Biochemist: A histidine stands on one of the helices at this site, in the eL8/eL30/eS12/Gadd45 domain-containing ribosomal protein of Staphylococcus felis. The binder is a nanobody, and numbering runs sequentially along each chain, with no antibody scheme.

Target: MNHQSFLNFLGIAMRAGKVKTGEAVILTELKKKQLKLVLIAKDASKNTQHQMINKCNTYQIPYRIVCDRFELGNALGKSARVNVGITDQGFAKKLISMIDE

Starting nanobody: QVQLQESGGGLVQAGESLRLSCAASGGTSSLKEMGWFRQAPGKEREFVASIVLEVGYTYAMDFVKGRFTISRDNSKNTLYLQMNSLKPEDTAVYYCAAARHLGPRFSPERADYWGQGTQVTVSS

A model of the two together, with the target as the first chain:
């Protein structure tokens, strides 16, 4: 994966209004089937990682474990983030393709 | 090329336990998830349990929850399925599978590698 290209594209998704952050917000959006991808930081606690994976599996939402919390937060113009939700299918598909390369 | 080899299957009585092993070799650093599937005669291959390797998250289907436990020995690249309180309904060929990419719940379509299978037969 080209790390900088991925983070730059994530920033574009944020500016387009297609990103949600915060565990409670992401859970709400998962239940409403509004999320198309969840990104989980590699340095999140195991408990945080496991809880989010469990929810993604329950609601059948793709997820990836990528980057650290500061990289994710900085790409969004925010402080550290351990969970990031993508609400748009096109952005989600592109982000997945960058990760899976 | 990743290779998966199951072992530990056999014939047991209902209520007994069995431990399946799956040895992984050949470029295993690319693997993100491993799991067990099973296929009874005349039925489709069904998901049993999986582990997300990087973070150790495990999941097992409700029909085996509390009875089967998936685990892994990182030092040996070996996946285990501990099967307790076995029932005749658990009779099947059990397959080890591995995926290079994460996703929602593990499925046959997402598996990149399969073992040959090991027979488990549970008599009443």
């Amino acid at each position: 994966m080209n790390h900088q290209s991925f983070l730059n594209f994530l920033g574009i998704a944020m500016r387009a209004g297609k990103v949600k952050t915060g565990e409670a917000v992401i859970l709400t959006e998962l239940k409403k089937k509004q999320l198309k991808l969840v990104l989980i930081a590699k340095d999140a606690s195991k408990n945080t990682q496991h809880q989010m994976i469990n929810k993604c599996n329950t609601y059948q939402i793709p997820y990836r474990i990528v980057c650290d919390r500061f990289e994710l937060g900085n790409a969004l113009g925010k402080s550290a983030r351990v969970n990031v939700g993508i609400t748009d299918q096109g952005f989600a598909k592109k982000l997945i393709s960058m990760i899976d390369e | 090329q990743v290779q998966l080899q199951e072992s530990g299957g056999g014939l047991v009585q209902a209520g007994e336990s069995l431990r399946l092993s799956c040895a992984a070799s050949g470029g295993t650093s690319s693997l993100k998830e491993m799991g067990w599937f099973r296929q009874a005669p005349g039925k489709e291959r069904e998901f049993v349990a999986s582990i997300v390797l990087e973070v150790g998250y495990t999941y097992a289907m409700d029909f085996v929850k509390g009875r089967f436990t998936i685990s892994r020995d990182n030092s040996k690249n070996t996946l285990y399925l501990q099967m307790n309180s076995l029932k005749p309904e658990d009779t099947a060929v059990y397959y080890c599978a591995a995926a290079r990419h994460l996703g929602p719940r593990f499925s046959p379509e997402r598996a990149d590698y399969w073992g040959q299978g090991t027979q488990v037969t549970v008599s009443s």

How do they meet?

Structural biologist: Every structure and binding outcome here is computed, not measured. From the binder's CDR2, V55 and Y57 rest against that histidine, the target's H50. From CDR3, H101 meets the target's D100, L102 lies along a strand, and P104 contacts a loop.

Biochemist: What happens with V52L and L102I?

Structural biologist: The mutant is predicted to be strongly deleterious, and it has no reliable docked position. The binder's L102 originally lies against the target's Y63 and I65, with a backbone hydrogen bond to R64, while V52 grazes the same patch. Isoleucine's branching near the backbone may fit poorly, or the larger L52 may crowd it.

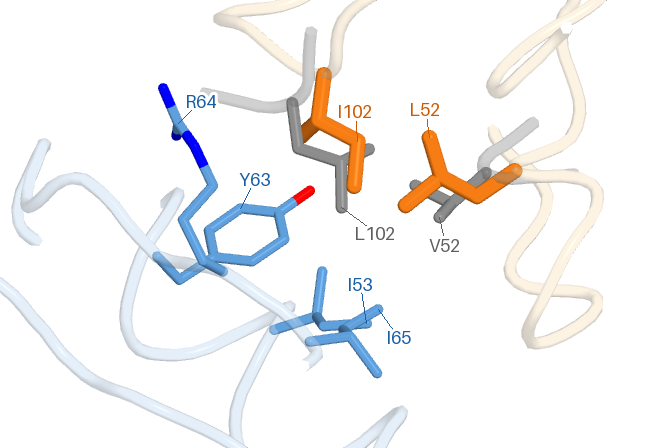
L102I and V52L near the target's Y63, R64 and I65, with old side chains gray, new ones orange and target residues blue. Each close-up shows one of several predicted models, with close polar atoms joined by dashes; the text follows the consensus of the predictions, so the two can differ.

Biochemist: And V55H, Y57F and P104F?

Structural biologist: Predicted affinity decreases sharply. At the start, V55 nestles against the target's Q49, H50 and I65, Y57 hydrogen-bonds to its N54, and P104 touches its Q60 and I61. Two new rings and a lost hydroxyl leave no dependable complex, and no single swap can be blamed.

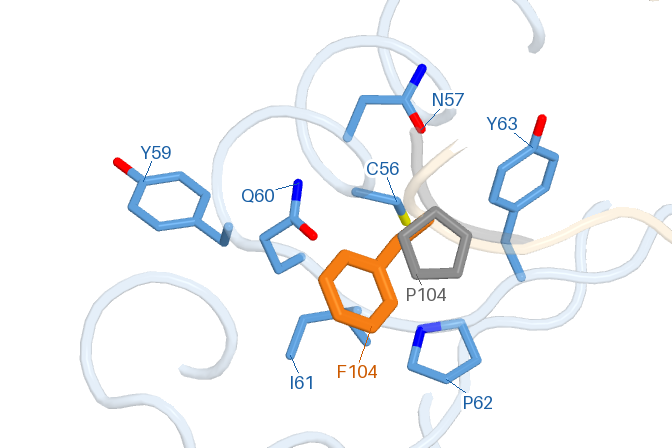
P104F, overlaid on the earlier pose, near the target's N57, Q60 and I61.

Biochemist: What about V52L with Y57R?

Structural biologist: The predicted effect is strongly negative. The binder's Y57 covers the target's H50, I53 and N54, and a flexible, charged arginine may replace that flat ring poorly. The placement becomes uncertain, though, and V52L could contribute.

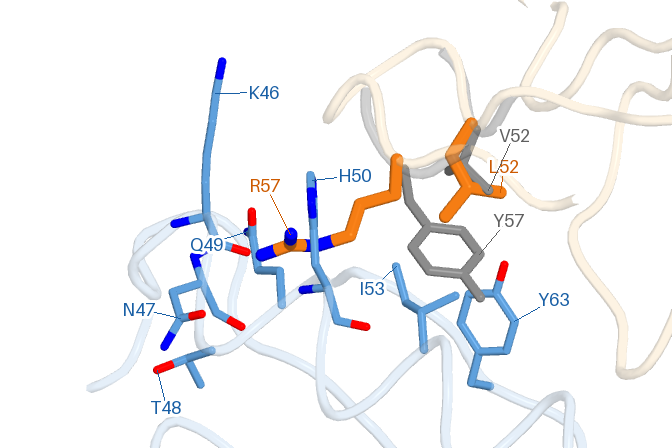
Y57R and V52L, superposed on the earlier pose, near the target's Q49, H50 and I53.

Biochemist: Suppose we take Y57S, G103D and R105N.

Structural biologist: That is predicted to diminish binding greatly, with no clear docking. Serine is too short to cover the helix as tyrosine does. The binder's G103 and R105 only skim the target, around N57, but replacing glycine could also restrict the bend of CDR3.

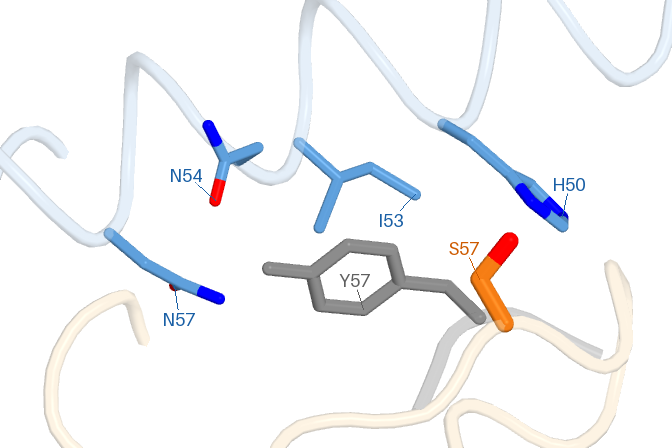
Y57S, placed on the earlier pose, facing the target's H50, I53 and N54.

Biochemist: How do G56A, Y57Q and P104E fare?

Structural biologist: They are predicted to be highly deleterious, again without a trustworthy complex. The binder's G56 hardly reaches the target's H50, so the likelier costs are losing the ring at 57 and putting a charge where proline meets the target's I61. The starting design remains the current lead.

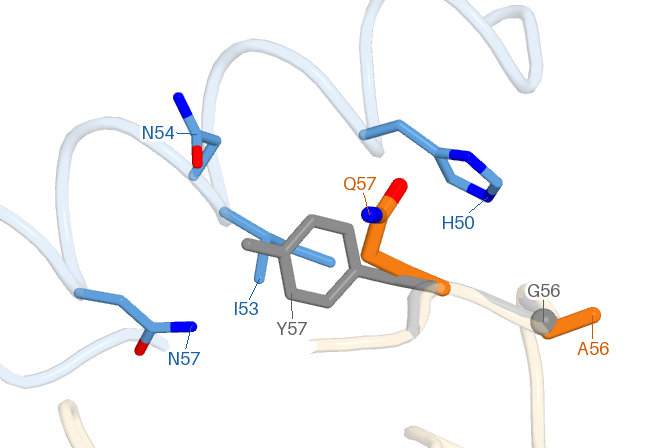
Y57Q and G56A, overlaid on the earlier pose, near the target's H50, I53 and N54.

Biochemist: What does P104N do?

Structural biologist: It is predicted to boost binding. Proline simply rests on the target's Q60 and I61. Asparagine keeps the Q60 contact and hydrogen-bonds to the target's N57 and the backbone of I61. A small amide can both donate and accept hydrogen bonds, which plausibly suits this junction of helix and loop. This mutant becomes the current lead.

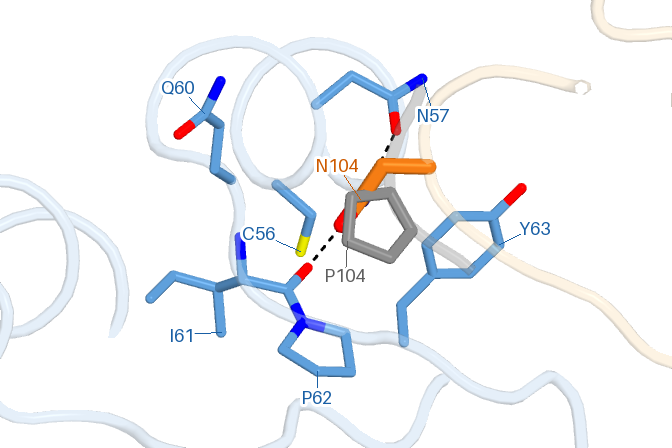
P104N beside the target's N57, Q60 and I61.

Biochemist: And V55Y on top of that?

Structural biologist: Predicted affinity decreases steeply. The binder's valine sits between the target's Q49, H50 and I65, with a backbone hydrogen bond to H50. Tyrosine gives no convincing bound arrangement, suggesting that the space is too tight for its ring.

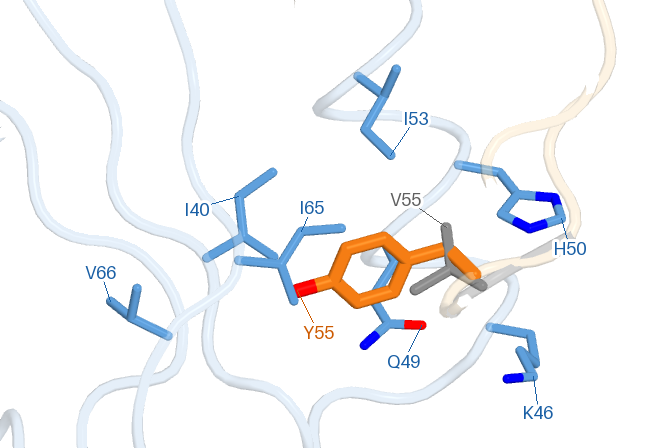
V55Y, superposed on the earlier pose, among the target's Q49, H50 and I65.

Biochemist: What about Y57F alone?

Structural biologist: The predicted effect is negative, and large. Phenylalanine keeps the ring but lacks the hydroxyl available for bonding to the target's N54. That may matter in this particular background, but with no reliable complex, the contacts cannot explain so large a drop.

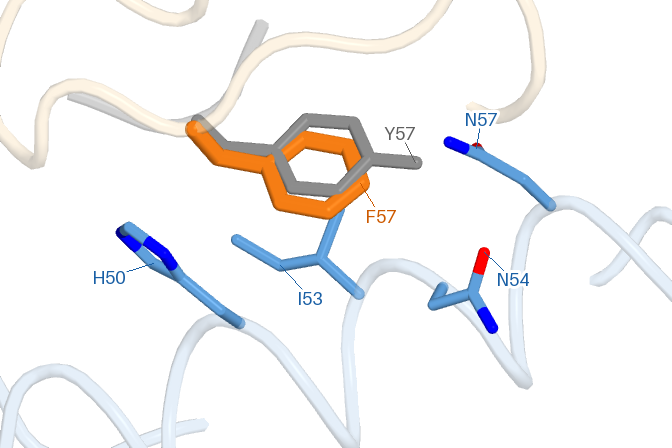
Y57F near the target's H50, I53 and N54.

Biochemist: How about G56E with H101R?

Structural biologist: The pair is predicted to be beneficial, and both swaps enter the current lead. The contacts don't show why: the binder's E56 brushes the target's H50 as glycine does, and R101 rests on its D100 as histidine does. Arginine's positive charge could suit that aspartate, but neither swap is isolated.

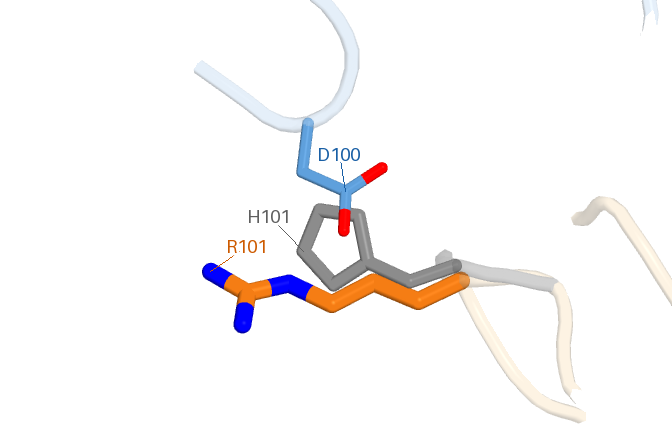
H101R next to the target's D100.

Biochemist: What comes of E56D, N104G and S107T?

Structural biologist: They are predicted to diminish binding substantially, even though salt bridges appear from the binder's D56 to the target's K46 and from R101 to its D100. Glycine at 104 loses the hydrogen bonds to the target's N57 and I61, while position 107 stays out of steady contact. I infer that the new charge pairs cannot make up for the missing amide.

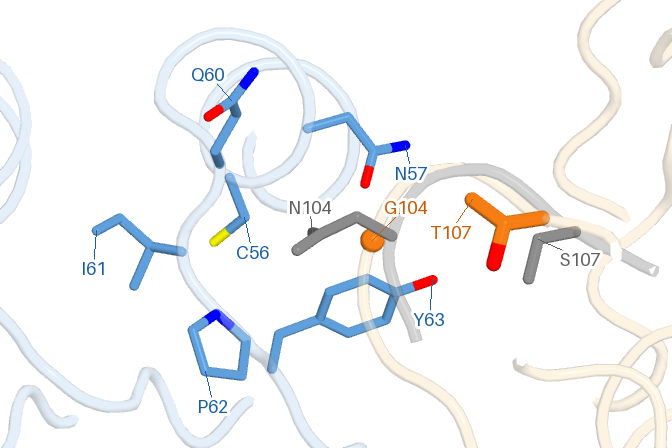
N104G and S107T, shown with the target's N57, Q60 and I61.

Biochemist: And V55S with G103M?

Structural biologist: Predicted affinity decreases markedly. The binder's S55 keeps the backbone bond to the target's H50 and the contact with Q49, but no longer packs against H50 or I65. Y57 gains a backbone bond to H50, and M103 grazes the target just as glycine does. Losing valine's nonpolar bulk is a plausible cause, though methionine may also strain the loop.

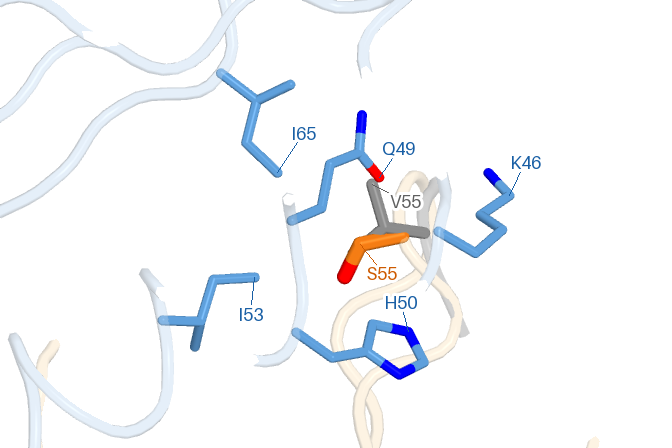
V55S among the target's Q49, H50 and I65.

Biochemist: What do E54I, N104D and R105Y give?

Structural biologist: A strongly negative predicted effect, and no settled binding position. Aspartate at 104 cannot donate hydrogen bonds as asparagine does. E54I also removes a negative charge near the target's K42 and K46, and R105Y puts a ring beside its N57. Any of these might contribute.

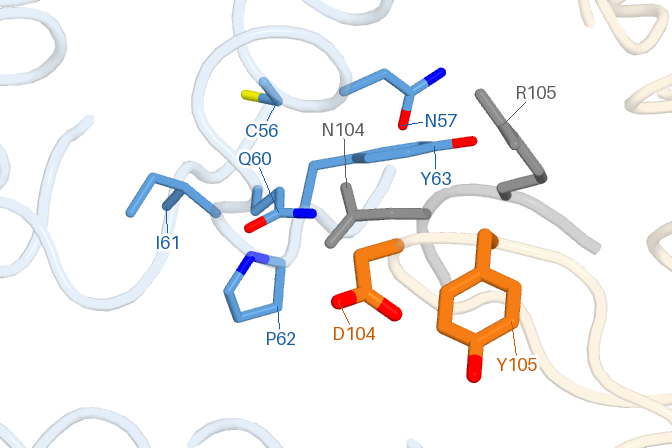
N104D and R105Y near the target's N57, Q60 and I61.

Biochemist: What about Y57F, N104P and R105V?

Structural biologist: This mutant is predicted to be roughly neutral, so the current lead stands. The binder's F57 covers the target's H50, I53 and N54 without the hydrogen bond, so the hydroxyl is dispensable in this setting. Proline gives up the amide's bonds but contacts the target's Q60 and I61 and makes a backbone bond to its N57. V105 settles against N57, which arginine only skims. Gains and losses may cancel.

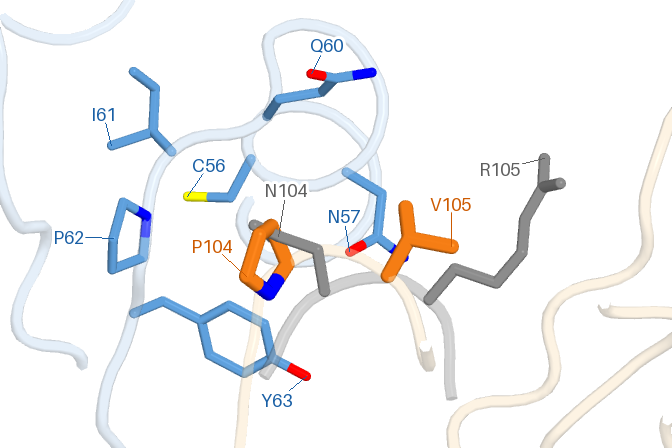
N104P and R105V beside the target's N57, Q60 and I61.

Biochemist: And Y57F, Y59W and R105V?

Structural biologist: Predicted affinity increases, and all three join the current lead. F57 keeps the ring's contacts. The binder's Y59 has no lasting contact, whereas the larger W59 reaches the target's N54 and N57. V105 rests on N57 too, adding a backbone hydrogen bond. Meanwhile the binder's N104 trades its bonds to N57 and I61 for one to the backbone of Q60, and G103 pairs backbone to backbone with the target's Y63. Broader coverage of the helix probably helps, but the credit belongs to the combination.

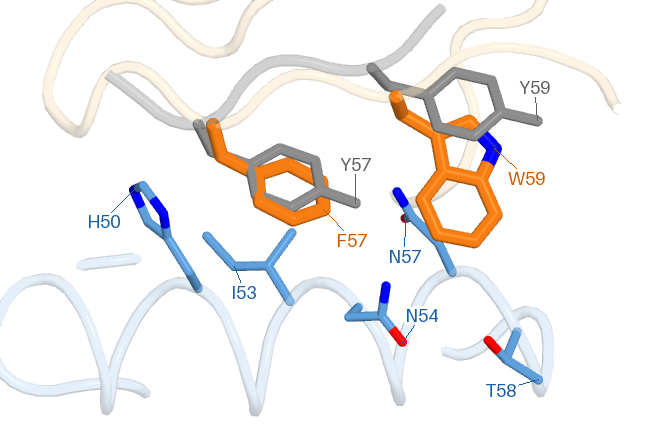
Y57F and Y59W against the target's H50, I53, N54 and N57.

Biochemist: How do F57Y, N104D and V105P compare?

Structural biologist: They are predicted to be severely deleterious. Tyrosine keeps the same packing as phenylalanine, so I suspect CDR3. The binder's D104 loses the bond to the target's Q60 backbone and its close fit against Q60 and I61. P105, which has no backbone NH, loses the bond to the target's N57 and shifts onto Q60. A salt bridge from R101 to the target's D100 appears, but evidently does not compensate.

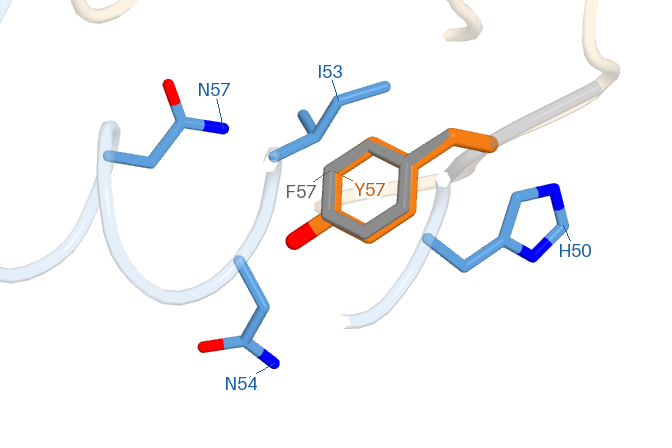
F57Y facing the target's H50, I53 and N54.

Biochemist: And E54M, F57Q and V105F?

Structural biologist: That mutant is predicted to diminish binding heavily, and it cannot be placed with confidence. Methionine cannot keep the salt bridge between the binder's E54 and the target's K42, glutamine removes the ring from H50 and I53, and phenylalanine may be too bulky beside the target's N57. Their separate effects are unresolved.

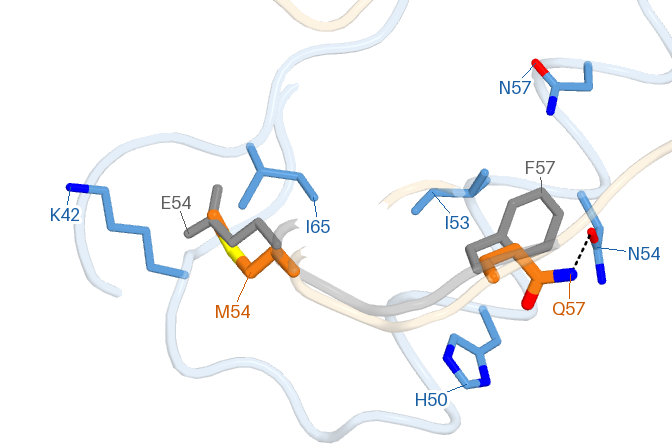
F57Q and E54M near the target's K42, H50, I53 and N54.

Biochemist: Which design comes out best overall?

Structural biologist: The one carrying G56E, Y57F, Y59W, H101R, P104N and R105V. Its predicted binding is far better than the start's, and its interface is modelled with confidence.

Final nanobody: QVQLQESGGGLVQAGESLRLSCAASGGTSSLKEMGWFRQAPGKEREFVASIVLEVEFTWAMDFVKGRFTISRDNSKNTLYLQMNSLKPEDTAVYYCAAARRLGNVFSPERADYWGQGTQVTVSS

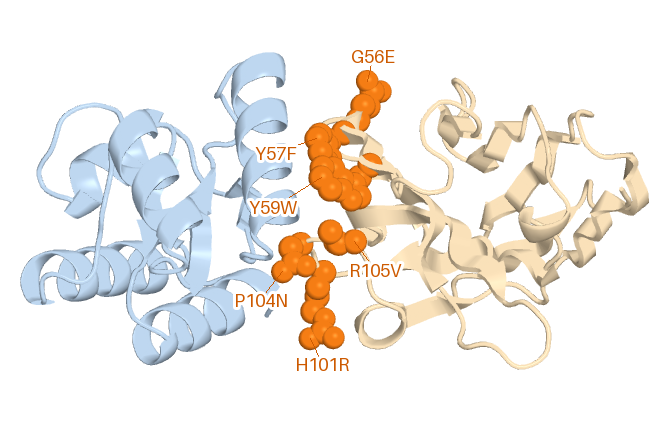
The final complex, with the target pale blue, the binder pale orange and side chains that differ from the start as orange spheres.

Biochemist: So what does this target want from a binder?

Structural biologist: In CDR2, the predictions favor nonpolar coverage of the target's helix: a compact valine at 55 between Q49, H50 and I65, an aromatic ring at 57 over H50, I53 and N54, and tryptophan at 59 reaching N54 and N57. Phenylalanine at 57 is favored only in combination with other swaps. At the edges, the binder's E54 pairs with the target's K42, and R101 lies against its D100.

In CDR3, they favor leucine at 102 on the target's Y63 and I65, glycine at 103 pairing with the strand backbone, asparagine at 104 bonding to the loop, and valine at 105 against the target's N57. Of these, only the asparagine's predicted benefit is isolated by a single swap.

They argue against tyrosine at 55 and, less directly since the swaps come in groups, against serine or histidine there, nonaromatic residues at 57, acids or glycine at 104, and gaining salt bridges at the expense of close packing and hydrogen bonds.